Researcher: The target is a phage tail assembly protein from Enterobacteriaceae, possibly one domain of it: MAQDYHHGVRVVEINEGKRGKTEIAEIVLRKPQSGALRGTRLQAIMDMDVGAMMTIIPRISTPALTAQEMAEMDPADLTALSVEVVTFLLKKSVLAGLPTA

The starting nanobody, numbered sequentially along its chain, is: DVQLVESGGGLVQAGGSLRVSCAASGRTYETPTSGWFRQAPGKEREFVAAITRYGRKTYYADSVKGRFTISRDSAKNTVYLQMNSLKPEDTAVYYCAALSLRNPLGPRDPSSYAYWGQGTQVTVSS

Structure prediction before any mutation:
Amino acid sequence: MAQDYHHGVRVVEINEGKRGKTEIAEIVLRKPQSGALRGTRLQAIMDMDVGAMMTIIPRISTPALTAQEMAEMDPADLTALSVEVVTFLLKKSVLAGLPTA
Amino acid sequence: DVQLVESGGGLVQAGGSLRVSCAASGRTYETPTSGWFRQAPGKEREFVAAITRYGRKTYYADSVKGRFTISRDSAKNTVYLQMNSLKPEDTAVYYCAALSLRNPLGPRDPSSYAYWGQGTQVTVSS
């Protein structure tokens, strides 16, 4: 996980993901520009508000997740994606002080 | 701009074991899932195994389940395929491949893979 903070991209392995017969084992998140945050509140993002995350994650994910996919997502997968969204908003100096787990 | 180089192929007797390796270089952060495919003469390239970037999920073709194990060493940017209980029908050129960040789905589908090595020959004698 720490190696993927480079270049504004994070690869998130998810527990369950399918689109028809195609497995989705990983979702790629790109660093959001401020326009991707439109319609949400920064504090809601920092609090990991589910509504804010369901709005933002589809805008920055590859594959671009649909509203139905977000609504049916395993909560543990939603949490993993949400943590990475919050991490994108942190300054590098804050990230450098965090322990690796 | 990712380069994949396979090694470790060779001749082995049926029932034996062999480990092939795939070393990645270049912009390796561009490759989430890595996989192994094989192609026997006169046959289409077929899926063998795949492993996600952090190794939490692995995928195997039914024909190799229980005999082959895919693993990776992130520090060395290397993916391994341990092949046990080898059979003559496992004889093929084994190709290392990787998905890209632009299309990170379809780990079993060779058309989904963006990066390919040149292959290493594995020959299983009876």

Modeller: All structures and binding outcomes here are computed rather than measured, and may be mistaken.

Researcher: The first round is R53E. In CDR2, the binder's Arg53 forms a salt bridge with target Asp4, contacts Val11 and makes a backbone hydrogen bond to Glu26. Does the variant outperform the starting design?

Modeller: No, it is predicted to underperform badly, with no reliable binding pose. The likely cause is a negative charge placed near the target's acidic Asp4, Glu13 and Glu26.

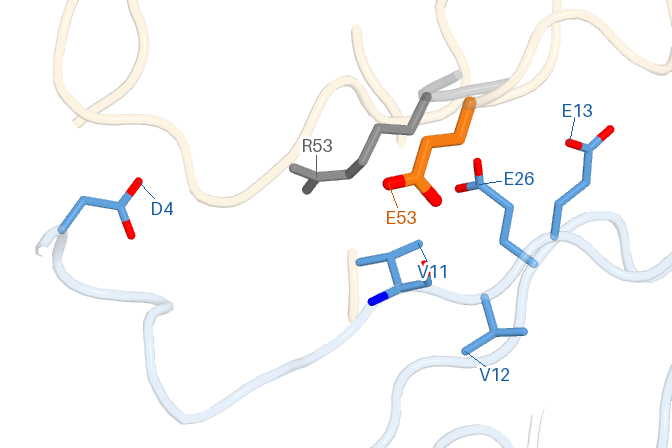
R53E beside target Asp4, Val11, Glu13 and Glu26, with the old side chain gray, the new one orange and target residues blue. Each close-up shows one of several predicted models, with close polar atoms joined by dashes; some don't hold up in repeat predictions, and the text doesn't count them.

Researcher: Leu105 in CDR3 rests against target Thr22 and Pro63. Would L105I be preferred over the starting design?

Modeller: Yes, it is predicted to bind better and becomes the current lead. Ile105 keeps both contacts and adds target Ile24, so its branching probably suits this nonpolar patch. Elsewhere, binder Arg53 gains a backbone hydrogen bond to target Glu13, while binder Tyr54 leaves Met1.

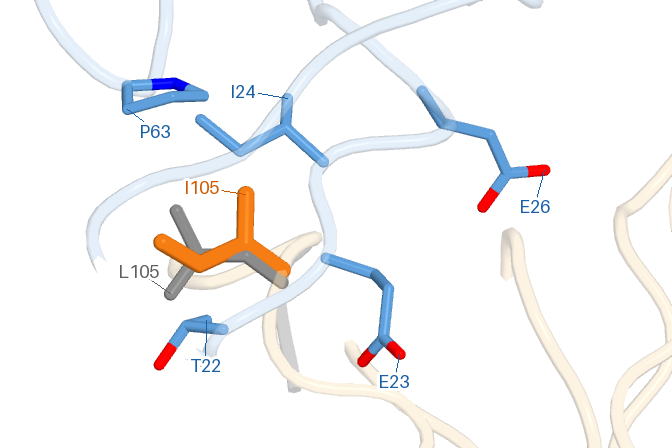
L105I with target Thr22, Ile24 and Pro63.

Researcher: Tyr29 in CDR1 touches target His6 and His7, hydrogen-bonding to the latter. Does Y29N retain less affinity than the current lead?

Modeller: No, predicted affinity is about the same, so the lead stays. Asn29 lies against target Tyr5 and His6, and binder Leu101 picks up target Val9. The ring and its hydrogen bond seem dispensable.

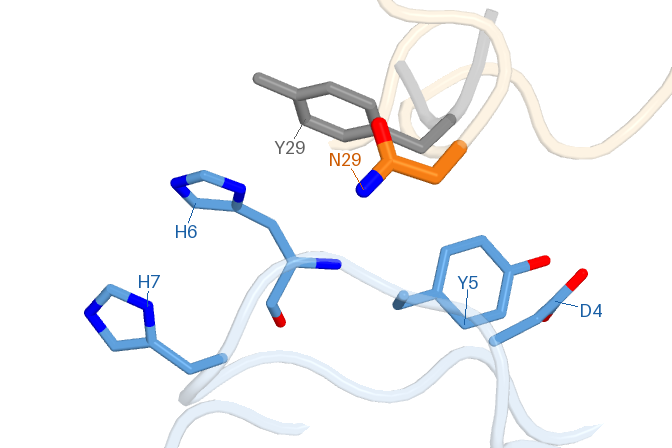
Y29N with target Tyr5, His6 and His7.

Researcher: Thr52 in CDR2 hydrogen-bonds to target Glu13 and sits against both it and Glu26. Were the binder to carry T52I, how would it fare?

Modeller: Likely far worse than the current lead, with no convincing modelled complex. Isoleucine branches like threonine but lacks the hydroxyl, probably leaving a target carboxylate without its partner.

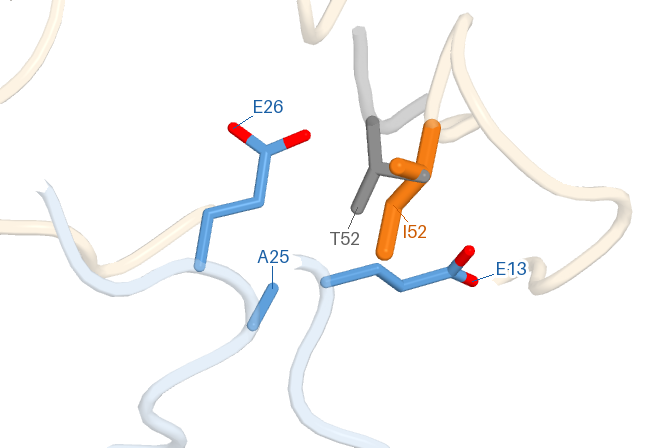
T52I with target Glu13, Ala25 and Glu26.

Researcher: Does T52W, replacing that same threonine between the target's glutamates, make the binder stick better?

Modeller: No, predicted binding is much worse, and the pose is again uncertain. The bulky indole probably cannot fit there.

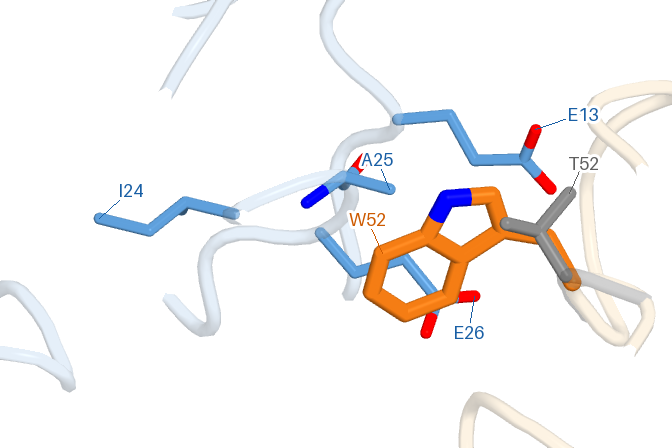
T52W, laid onto the earlier design's pose, with target Glu13 and Glu26.

Researcher: Tyr54 in CDR2 hydrogen-bonds to target Asp4, and meets Glu13 through packing and a backbone hydrogen bond. Is it correct that Y54S outperforms the current lead?

Modeller: No, it is predicted to fall far behind, without a dependable pose. Serine keeps a hydroxyl but presumably lacks the ring's reach and packing surface.

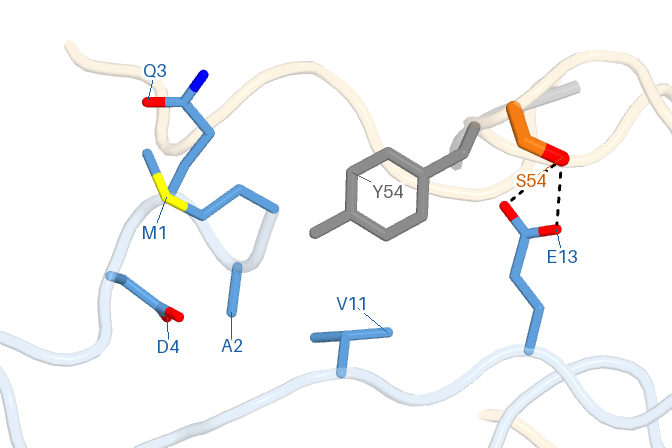
Y54S with target Asp4, Val11 and Glu13.

Researcher: Would T52N be preferred, with an amide replacing the hydroxyl that bonds to target Glu13?

Modeller: No, the lead is predicted to bind far better, and the variant finds no credible placement. Asparagine can donate hydrogen bonds, so polarity alone seems insufficient. All three replacements suggest that threonine's size and hydroxyl position matter together.

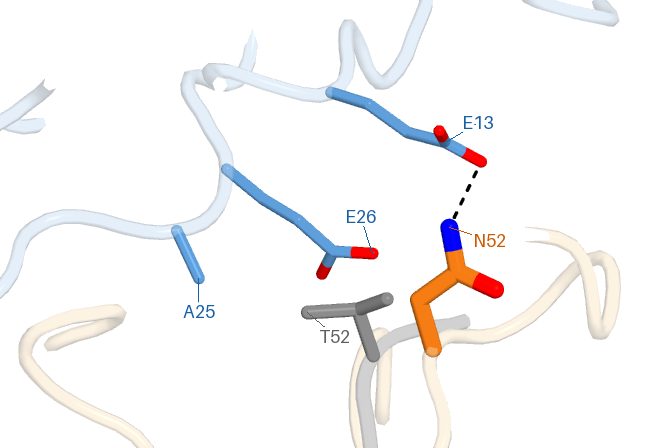
T52N with target Glu13, Ala25 and Glu26.

Researcher: Binder Ile105 contacts target Thr22, Ile24 and Pro63. Does I105F retain less affinity?

Modeller: Yes, far less in the prediction, which yields no trustworthy pose. A patch that takes leucine or isoleucine is probably too tight for an aromatic ring.

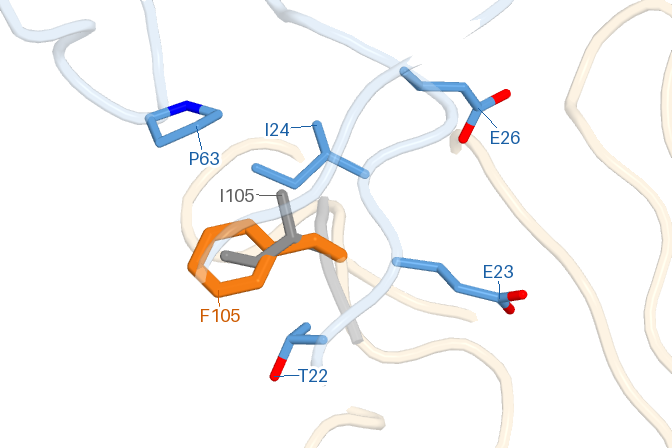
I105F with target Thr22, Ile24 and Pro63.

Researcher: Gly55 in CDR2 only grazes target Glu13. How would G55S fare?

Modeller: Likely far worse than the current lead, with no settled pose. The contacts don't explain this. Glycine may permit a backbone turn that positions its neighbours on the target.

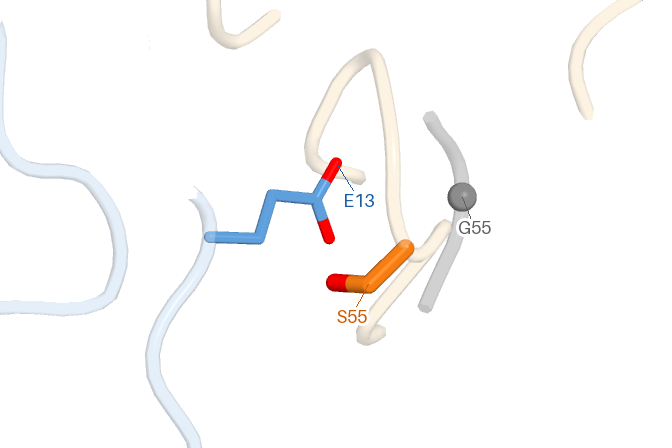
G55S, laid onto the earlier design's pose, with target Glu13.

Researcher: Pro32 in CDR1 lightly brushes target Val11 and Glu26. Does P32V make the binder stick better?

Modeller: Yes, predicted binding improves, and P32V joins L105I in the current lead. Val32 packs properly against both residues, and binder Tyr54 now reaches Val11 too. Valine's branched side chain probably fills space that proline leaves open over these target strands.

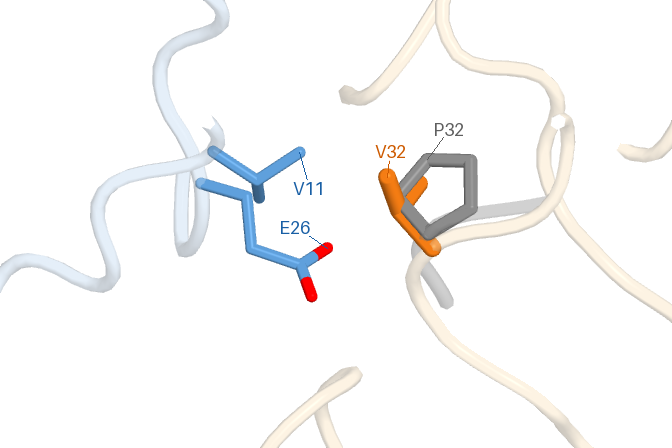
P32V with target Val11 and Glu26.

Researcher: Binder Tyr54 now lies against target Val11 and Glu13, keeping its backbone hydrogen bond to Glu13. Does Y54R outperform the current lead?

Modeller: No, it is predicted to underperform. Arg54 keeps the Glu13 contacts but loses Val11, and no salt bridge appears. Positive charge apparently cannot make up for the ring's packing.

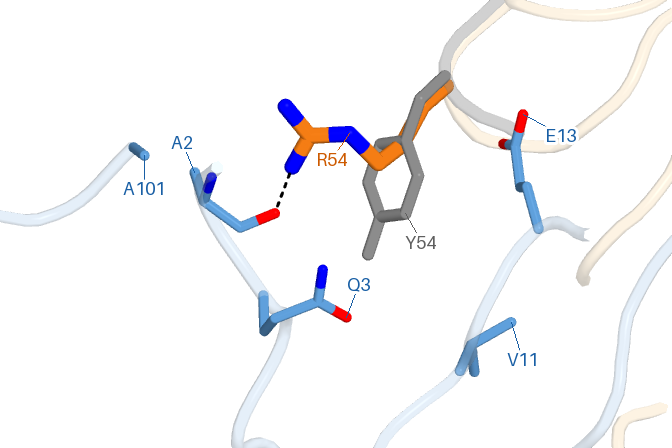
Y54R with target Val11 and Glu13.

Researcher: Binder Arg53 now touches target Val11 and makes backbone hydrogen bonds to Glu13 and Glu26. Would R53L be preferred?

Modeller: Yes, it is predicted to bind better and is carried into the current lead. Leu53 packs against target Tyr5 and Val11, keeping the Glu26 backbone bond but not the one to Glu13. Binder Thr28 and Thr31 gain backbone hydrogen bonds to Tyr5, suggesting that leucine helps settle the target's N-terminal loop against CDR1. That seems to outweigh binder Leu101 slipping off target Val28 and binder Arg102 approaching the similarly charged target Arg30.

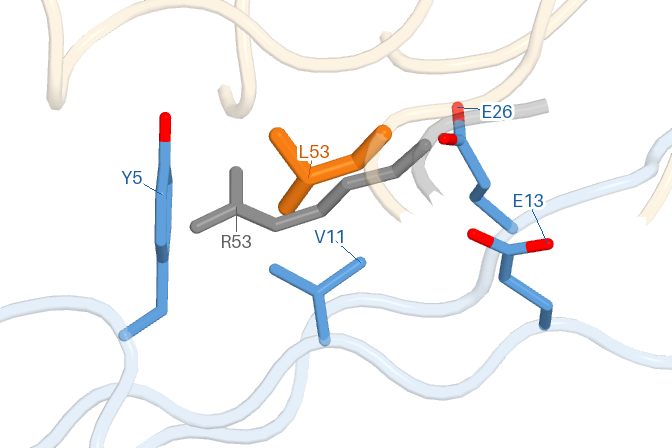
R53L with target Tyr5, Val11, Glu13 and Glu26.

Researcher: Does L53A, shortening the side chain that meets target Tyr5 and Val11, retain less affinity?

Modeller: Yes, the prediction is that it retains less. Ala53 has backbone hydrogen bonds to target Glu13 and Glu26, binder Tyr54 bonds to the Val11 backbone, and the two arginines separate. But leucine's packing disappears, along with the CDR1 bonds to Tyr5. Nonpolar bulk here probably matters more than those gains.

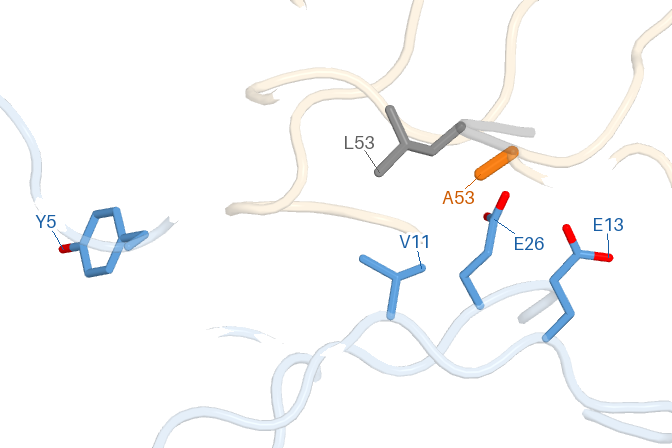
L53A with target Tyr5, Val11, Glu13 and Glu26.

Researcher: With Leu53 beside it, binder Tyr54 still contacts target Val11 and Glu13. How would Y54R fare in this setting?

Modeller: Likely worse than the current lead. Arg54 again keeps Glu13 and loses Val11, and now binder Thr28, Thr31 and Leu53 all lose target Tyr5. The ring may support that whole cluster.

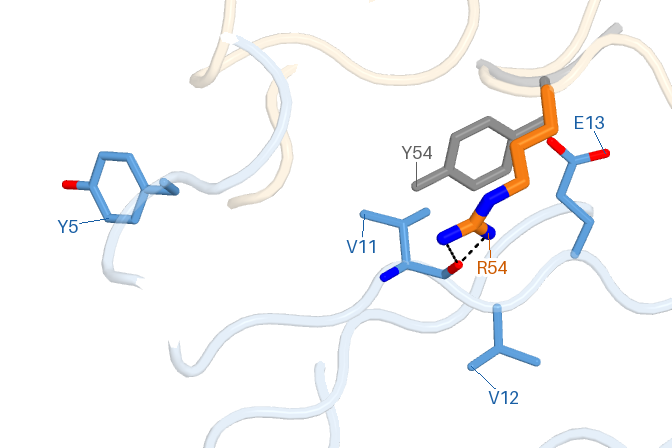
Y54R with target Tyr5, Val11 and Glu13.

Researcher: Pro104 in CDR3 nestles against target Val28, Thr62 and Pro63. Does P104G make the binder stick better?

Modeller: No, it makes predicted binding worse. Gly104 holds no lasting contact with the target, although binder Arg102 moves away from target Arg30. Losing proline probably costs both packing and loop stiffness.

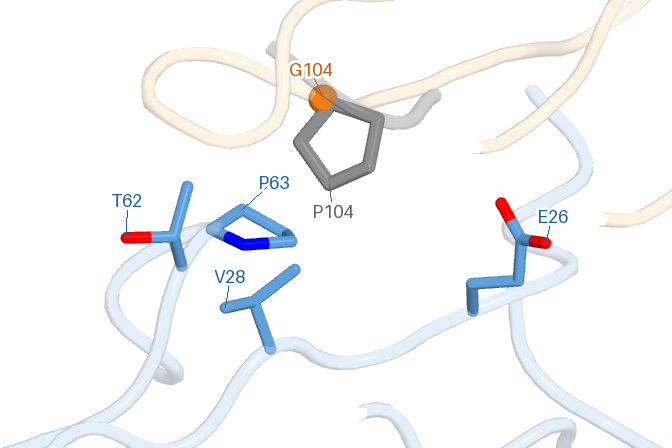
P104G with target Val28, Thr62 and Pro63.

Researcher: Leu101 in CDR3 only skims target Val28, Arg30 and Thr62. Does L101P outperform the current lead?

Modeller: No, it is predicted to underperform. Pro101 packs against target Val28 and the two arginines part, so the contacts don't explain the drop. Proline may constrain the CDR3 backbone unfavourably.

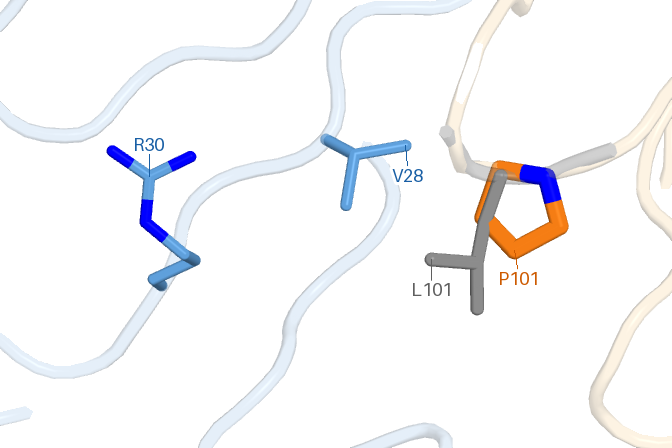
L101P with target Val28 and Arg30.

Researcher: Which design comes out best overall?

Modeller: The one carrying P32V, R53L and L105I, predicted to bind far better than the start, with a confidently modelled interface: DVQLVESGGGLVQAGGSLRVSCAASGRTYETVTSGWFRQAPGKEREFVAAITLYGRKTYYADSVKGRFTISRDSAKNTVYLQMNSLKPEDTAVYYCAALSLRNPIGPRDPSSYAYWGQGTQVTVSS

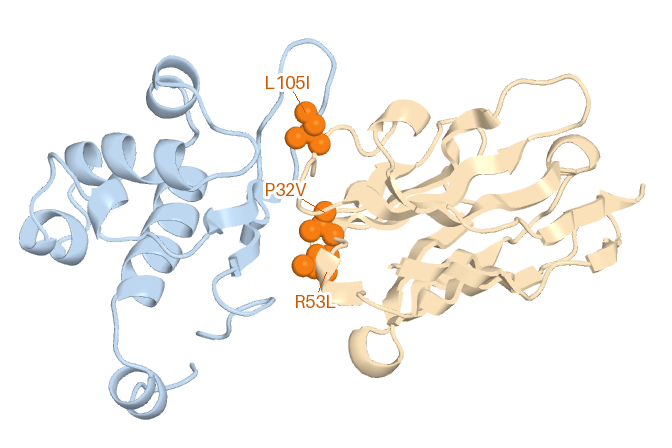
The final complex, with the target pale blue, the binder pale orange and side chains that differ from the start as orange spheres.

Researcher: What does this target want from a binder?

Modeller: The predictions favor well-fitted nonpolar side chains around a network of hydrogen bonds. Binder Val32, Leu53 and the Tyr54 ring cover target Val11, while Leu53, Thr28 and Thr31 hold target Tyr5. Binder Thr52 offers a small hydroxyl-bearing side chain to target Glu13, with Gly55 best left in place. In CDR3, rigid Pro104 and branched Ile105 cover the patch around target Ile24, Val28 and Pro63. Binder Thr33 bonds to target Glu26, and Gly106 and Arg108 engage Glu23, though these positions go untested.

Binder position 29 tolerates asparagine. The predictions disfavor an acidic or tiny side chain at 53, larger residues at 52, serine or arginine at 54, an aromatic ring at 105, glycine at 104 and proline at 101. Although the target face is acidic, leucine at 53 and tyrosine at 54 are both predicted to bind better than arginine.